Interviewer: The target is the beta subunit of exonuclease V from Gammaproteobacteria: MPLIRQFDPLSAGCPPLEFMQVRGMLKGFIDLVFRHEGRYYLLDYKSNWLGEDSSAYTQQAMAAAMQAHRYDLQYQLYTLALHRYLRHRIADYDYERHFGGVIYLFLRGVDKEHPQQGIYATRPNAGLIDLMDEMFASMTLEEA

The starting design is a 69-residue minibinder: MVSFFKVIKVAVKIKSVLEGYDVELAILDVDDDTGEVDVEFFANDLDEETVEKLREKFNEIAYEVLNEN

Co-folded model of the target and the binder:
Amino acid sequence: MPLIRQFDPLSAGCPPLEFMQVRGMLKGFIDLVFRHEGRYYLLDYKSNWLGEDSSAYTQQAMAAAMQAHRYDLQYQLYTLALHRYLRHRIADYDYERHFGGVIYLFLRGVDKEHPQQGIYATRPNAGLIDLMDEMFASMTLEEA
Amino acid sequence: MVSFFKVIKVAVKIKSVLEGYDVELAILDVDDDTGEVDVEFFANDLDEETVEKLREKFNEIAYEVLNEN
């Protein structure tokens, strides 16, 4: 039996990915990328309602919302797409050096006076992204 | 020195401007020392004049955010 079933599938789409196709996927999954102190970050907005005011948007409440909506699958796919893009763009690219993570803004809870509220940050393990990258490349060869 | 939260605020404002255009991807870089903004974006059907106006708008946004105290 193939080991593919032991891995969490990345997406139903399996066509070969070229640079322009990766750009198209980024538009569909990623709103904005920003660079700060040498690292690239994915920024995404969420309109989830977690409570009446910003104090409800604790790290624990946001993490529960992330799990309930399976945003882990979303940011893993976003990260793979950006990983491939940056590798193409940056000659000495290194995931640990150049990728800062994914930032989810829970818009209803963002408060500059309480920076731990309304901002959820995470960064997928490099080994997971490498594994996903290899799986996708193998499937691409089969479809060509 | 530009704080991480100010960079996020600049990014949010720039995204709001770009929503009026067919932009596939935007990569924002704010210089930590000068506050200069470099935005690389991939867009369909944008002429050179519109690109320049957008870059001027992005620099105005960055300047305003950096001078909030």
């Amino acid at each position: 039996m193939p080991l593919i079933r032991q891995f969490d599938p990345l997406s139903a789409g399996c066509p070969p990915l070229e640079f322009m196709q990766v750009r198209g996927m980024l538009k569909g999954f990623i709103d904005l990328v920003f660079r700060h102190e040498g690292r690239y970050y994915l920024l995404d907005y969420k309109s989830n309602w977690l409570g009446e005011d910003s104090s409800a948007y604790t790290q624990q409440a946001m993490a529960a919302a992330m799990q309930a909506h399976r945003y882990d699958l979303q940011y893993q796919l976003y990260t793979l797409a950006l990983h491939r893009y940056l590798r193409h763009r940056i000659a000495d690219y290194d995931y640990e050096r150049h990728f800062g993570g994914v930032i989810y803004l829970f818009l209803r809870g963002v408060d500059k006076e309480h920076p731990q509220q309304g901002i959820y940050a995470t960064r997928p393990n490099a080994g997971l992204i490498d594994l996903m990258d290899e799986m996708f490349a193998s499937m691409t060869l089969e479809e060509a | 020195m530009v704080s991480f939260f100010k960079v996020i605020k600049v990014a949010v404002k720039i995204k709001s401007v770009l929503e009026g255009y067919d932009v596939e991807l935007a990569i924002l870089d704010v210089d930590d020392d000068t506050g200069e903004v470099d935005v690389e974006f991939f867009a369909n059907d944008l002429d050179e004049e519109t690109v320049e106006k957008l870059r001027e708008k992005f620099n105005e946004i960055a300047y305003e955010v950096l001078n909030e105290n």

How does it sit?

Designer: Every structure and outcome here is a computed prediction, with nothing measured. The binder's first helix lies across target L32, F34, Y45 and L105. Its first strand forms backbone hydrogen bonds with target V33 and R35, and its second reaches target Y85 and R89.

Interviewer: The first round is V2K/A11I. Binder V2 grazes target H36, and A11, in the helix, rests on target L32. Should this count as a gain in binding?

Designer: No, it is predicted to lose binding, so the start remains the running best. The variant has no reliable placement; perhaps branched isoleucine crowds a space that suits alanine.

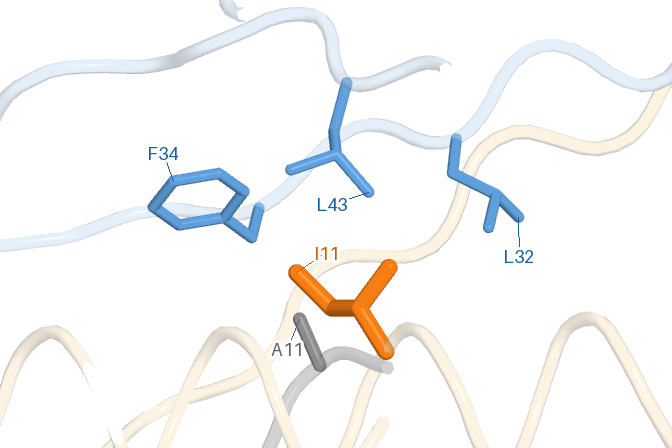
A11I near target L32, F34 and L43, with the old side chain gray, the new one orange and target residues blue. Only one of the repeated predictions is pictured each time, with dashes for its possible hydrogen bonds; the discussion ignores those that don't recur across predictions.

Interviewer: In E24Y/L25S/D29E/D45N, strand residue E24 touches target K27, L25 meets target L26 and Y85, and D29 pairs with target R35. Binder loop residue D45 has no steady partner. Is affinity left intact?

Designer: Yes, predicted affinity is about the same, but the pose is uncertain, so contacts cannot say why. The start stays.

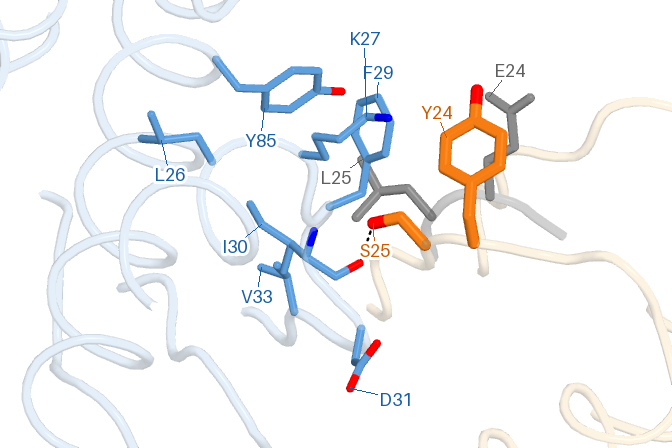
L25S and E24Y beside target L26, K27 and Y85.

Interviewer: Strand residue A26 bonds to target V33 through its backbone. Can I order A26L without worrying about losing binding?

Designer: Yes, binding is expected to hold steady. Leucine keeps that bond and reaches target L32, apparently to little benefit, so it is not carried forward.

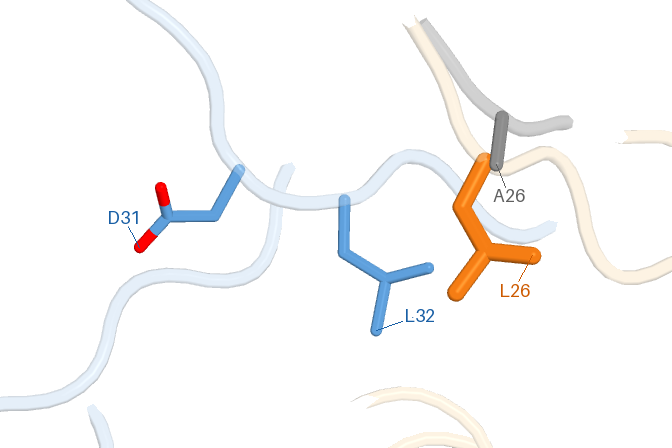
A26L beside target D31 and L32.

Interviewer: Take V7L/V12W/K15Y/V23K. Along the helix, V7 touches target F34 and H36, V12 and K15 touch target Y45, and K15 pairs with target D31. Binder loop residue V23 has no steady contact. Is this a gain?

Designer: No, modelled binding falls, and the start stays. No dependable pose emerges. Bulky rings or the loss of lysine's charge could be responsible.

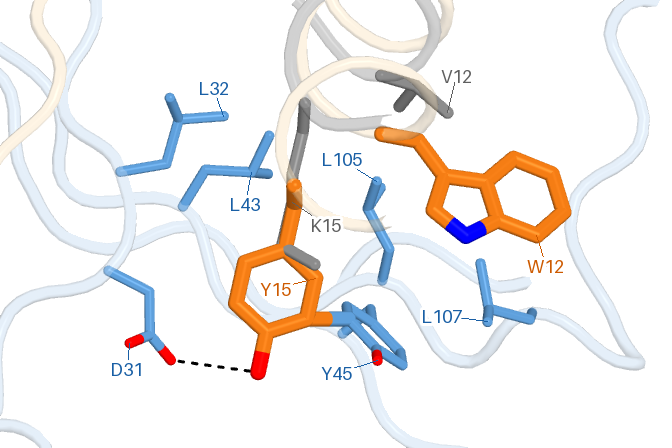
K15Y and V12W near target D31, Y45 and L105.

Interviewer: S16M/D29E changes a helix serine with no steady partner and the aspartate paired with target R35. Does affinity stay intact?

Designer: Predicted affinity actually increases, making this the running best. Binder M16 reaches target Y45 and L107, E29 keeps the salt bridge, and K15 gains one with target D44. Methionine plausibly covers a hydrophobic patch beyond serine's reach, though neither substitution is tested alone.

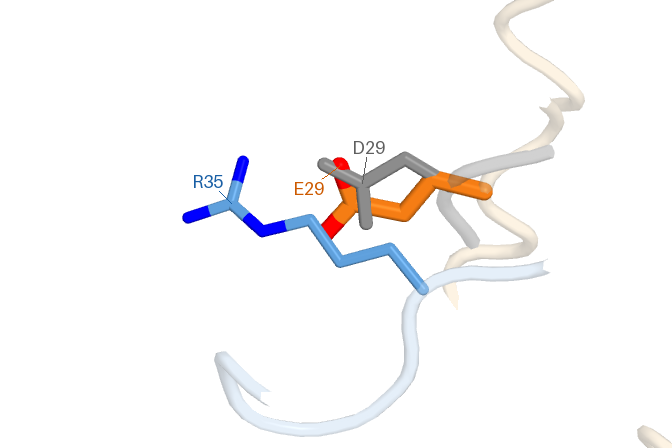
D29E beside target R35.

Interviewer: Helix residue F4 sits against target F34, H36, Y41 and I103, while binder L25 now rests on target D31. Can I order F4M/L25S without losing binding?

Designer: No, binding is predicted to drop, so both are set aside. M4 misses target I103, while S25 still touches target D31. Despite some new contacts, binder V12 and M16 lose target L105 and L107, which suggests looser packing farther along the helix.

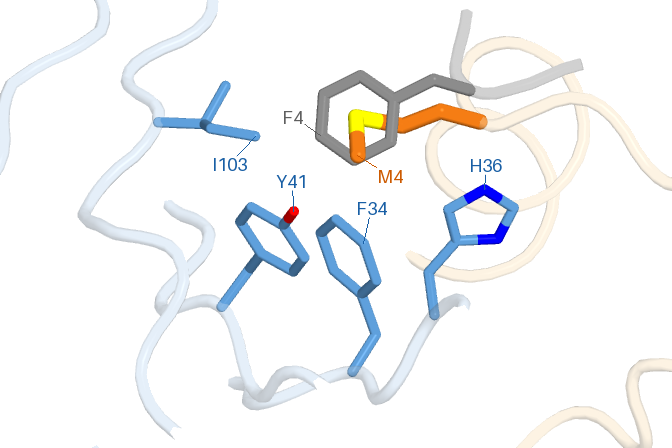
F4M among target F34, H36, Y41 and I103.

Interviewer: Next is E19D/E24I/E40D/N69L. Helix residue E19 touches target I30 and hydrogen-bonds to target Y45, and E40, on the second strand, pairs with target R89. Binder E24 skims the area around target D31, and terminal N69 brushes target K112. Does this gain binding?

Designer: No, predicted binding falls sharply, with no trustworthy pose, and the running best stands. The shorter aspartates may fail to reach their partners.

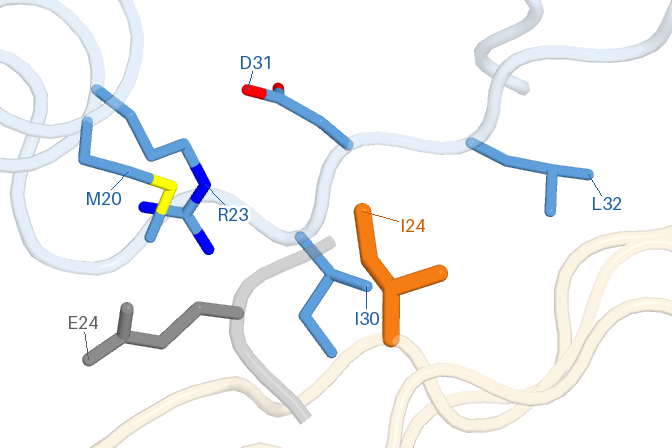
E24I, laid onto the earlier design's pose, near target R23, I30 and D31.

Interviewer: E29W replaces the glutamate paired with target R35. Does it leave affinity intact?

Designer: No, computed affinity drops steeply, so E29 stays. The placement is unreliable, but tryptophan cannot form that salt bridge, and its bulk may add to the cost.

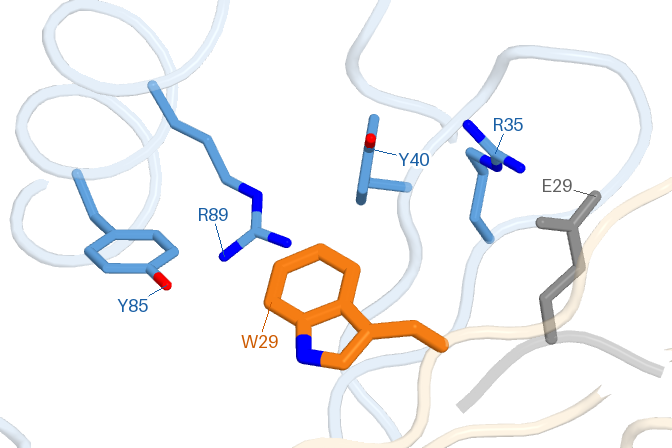
E29W near target R35, Y40, Y85 and R89.

Interviewer: Binder V23 grazes target I30, and L25 lies against target D31. Could I order V23L/L25F and expect to keep binding?

Designer: No, a large loss is predicted, and neither is kept. Without a settled pose, I can only suggest that the start of the strand has little room for extra bulk.

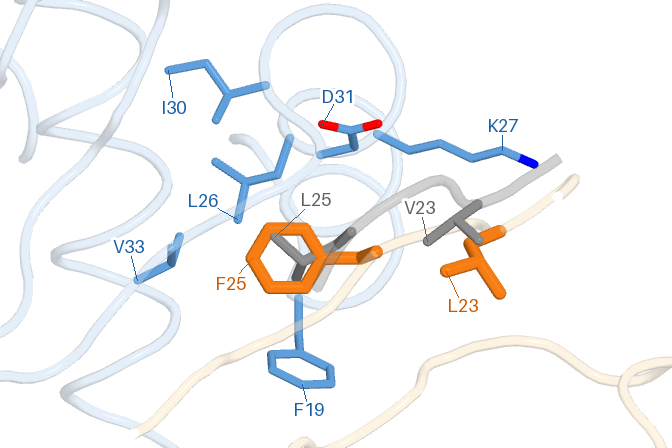
L25F and V23L near target L26, I30 and D31.

Interviewer: M16K/E29D alters the methionine on target Y45 and L107 and the glutamate on target R35. Should I consider it a gain?

Designer: No, it loses predicted binding and is dropped. Binder D29 keeps the salt bridge, but K16 only brushes target Y45, and neighbouring helix contacts disappear. Putting a charge on that hydrophobic patch seems the likelier cause.

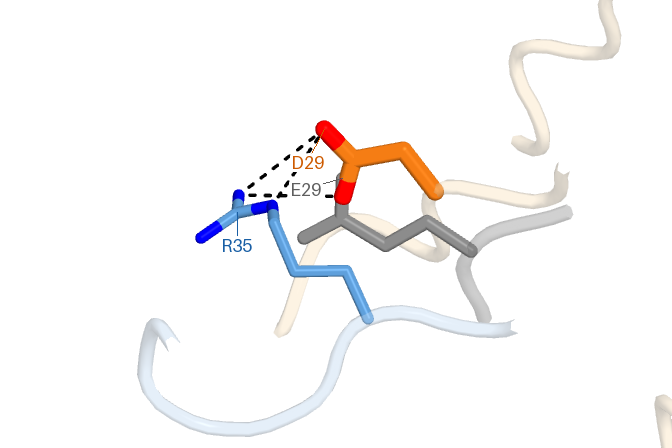
E29D beside target R35.

Interviewer: F5, early in the helix, touches target I119. Is affinity preserved with F5Y?

Designer: Modelled affinity in fact rises, and Y5 joins the running best. It keeps target I119, adds target V110 and K112, and hydrogen-bonds to the K112 backbone. The added hydroxyl probably anchors the ring against that target loop.

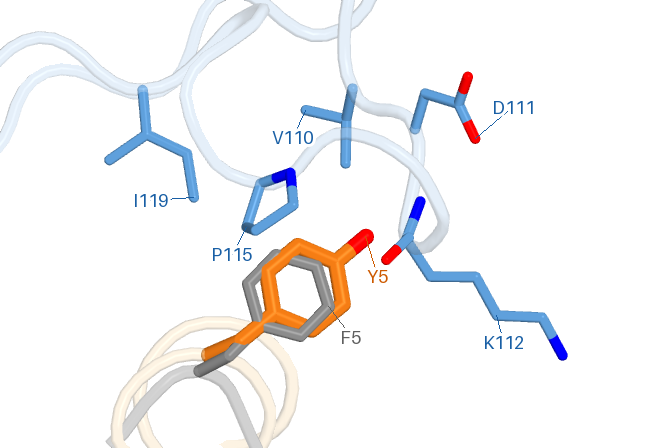
F5Y beside target V110, K112 and I119.

Interviewer: In I8M/V12M/L28F/E40K, helix residue I8 touches target F34 and I103, and V12 touches target L43, Y45 and L105. Strand residue L28 lies on target L32 and F34, and E40 pairs with target R89. Can I order it without risking binding?

Designer: Yes, binding is expected to improve, and this becomes the running best. M8 adds target L43 and I119, while M12 trades target L43 for L107. Binder F28 keeps leucine's contacts, and E24 gains a backbone bond to target D31. Flexible methionines may fill the hydrophobic surface well enough to offset placing K40 near the like-charged target R89, but no single substitution can take the credit.

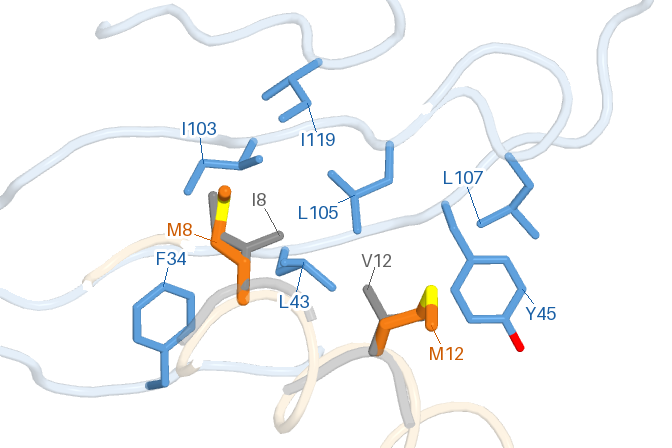
I8M and V12M among target F34, L43, I103, L105 and L107.

Interviewer: M1R/F4M changes the binder's first residue, which has no steady partner, and the ring on target F34, H36, Y41 and I103. Is it a gain-of-binding variant?

Designer: Yes, it gains predicted binding and becomes the running best. R1 forms a salt bridge with target E37, although M4 gives up target I103 and Y5 loses target I119. Since F4M also appears in a losing pair, the new charge pairing is a plausible, unproven source of the gain.

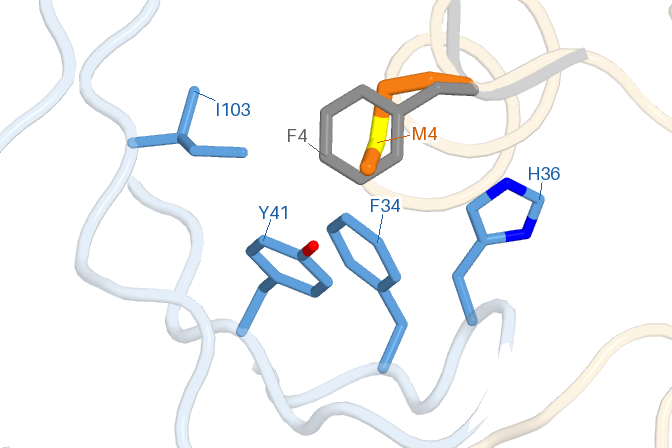
F4M beside target F34, H36, Y41 and I103.

Interviewer: Binder E24 shares a backbone bond with target D31, and L25 leans on that same residue. Does E24P/L25S leave affinity intact?

Designer: No, predicted affinity plunges, with no credible pose, so the running best stays. Proline may distort the strand, while serine offers less packing surface.

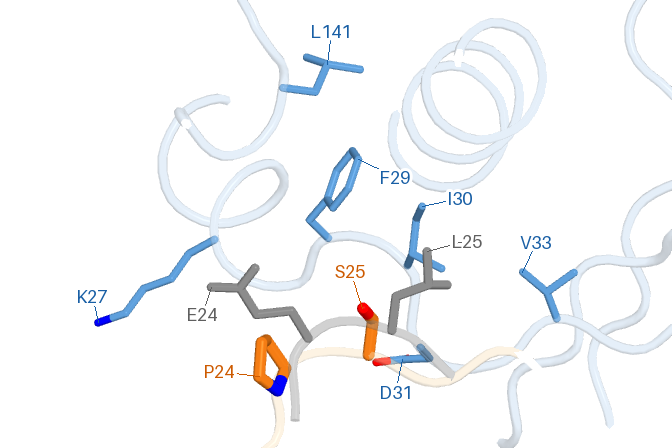
L25S and E24P near target F29, I30 and D31.

Interviewer: E24P/F28L changes that same glutamate and the ring lying on target L32 and F34. Can I order it without losing binding?

Designer: No, a large drop is expected, and it is set aside. P24 merely grazes target D31, without the backbone bond. L28 keeps its backbone bonds but loses target L32. The strand may be less well seated at both places.

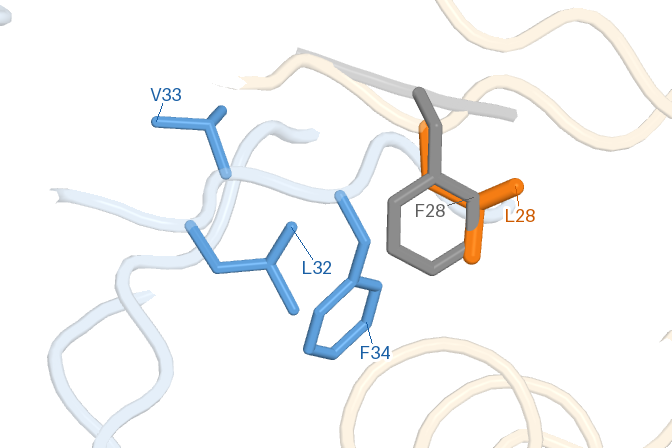
F28L beside target L32, V33 and F34.

Interviewer: L25S/F28L replaces the leucine on target D31 and that same ring. Should it count as a gain?

Designer: No, computed binding is far weaker, and neither is kept. S25 hardly reaches target D31, and L28 again loses target L32. Every pairing of E24P, L25S and F28L fares badly, so no single one explains all these losses. Reduced packing along the strand probably contributes.

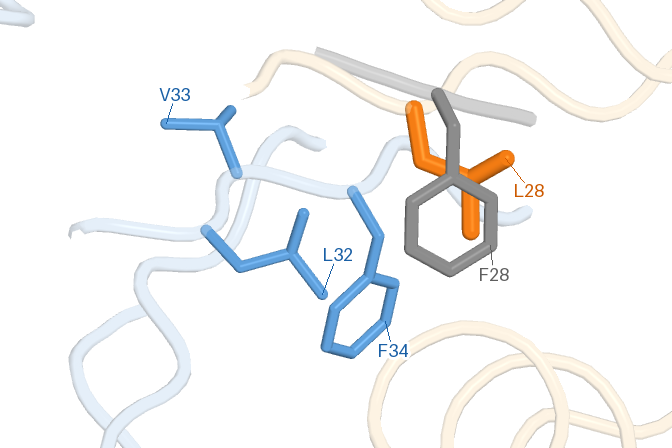
F28L near target L32, V33 and F34.

Interviewer: Binder M12 rests on target L105 and L107, and E24 bonds to target D31. Does M12L/E24P preserve affinity?

Designer: No, predicted affinity drops, though less severely than with the other proline pairs. L12 keeps both contacts and adds target Y45, and P24 retains the backbone bond here. The contacts do not explain this loss.

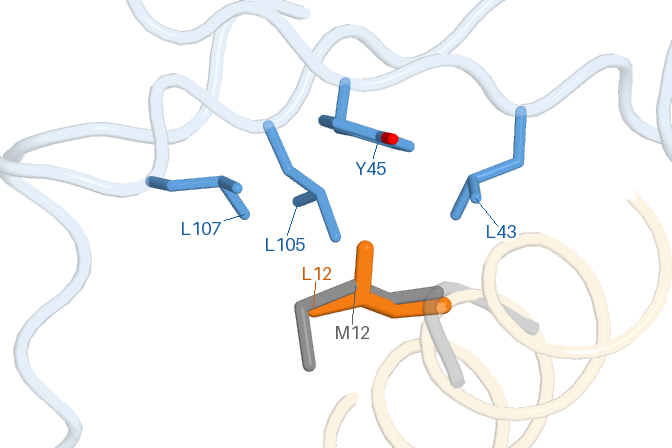
M12L among target L43, Y45, L105 and L107.

Interviewer: Which design comes out best overall?

Designer: The one carrying M1R/F4M/F5Y/I8M/V12M/S16M/L28F/D29E/E40K. It is predicted to bind far better than the start, with a confidently modelled interface.

Its sequence is: RVSMYKVMKVAMKIKMVLEGYDVELAIFEVDDDTGEVDVKFFANDLDEETVEKLREKFNEIAYEVLNEN

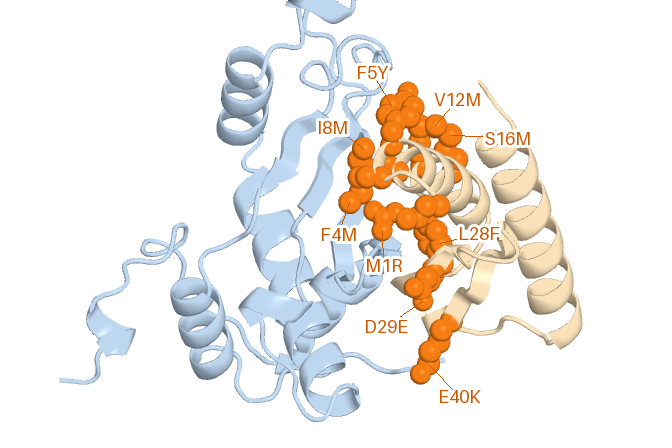
The whole final complex, with the target pale blue, the binder pale orange and side chains that differ from the start as orange spheres.

Interviewer: What does this target want from a binder?

Designer: The predictions favor a helix with a hydrophobic face, beside a strand paired with the target's backbone at D31, V33 and R35. On the helix, methionines at 8, 12 and 16 cover the target surface from F34 and I103 across to Y45 and L107, alongside a hydrophobic residue at 4 and a small alanine at 11. Tyrosine at 5, reaching the target's K112 loop, is the only gain shown by a lone substitution.

Around that core, they favor binder R1 against target E37, K15 against target D44, E19 against target Y45, and an acidic residue at 29 against target R35. Binder E40's salt bridge appears dispensable. On the strand, they favor keeping E24, L25 and F28.

They argue most directly against tryptophan at 29. From combined substitutions, they also caution against lysine at 16, proline at 24, serine or phenylalanine at 25, a return to leucine at 28, isoleucine at 11, and large rings at 12 and 15.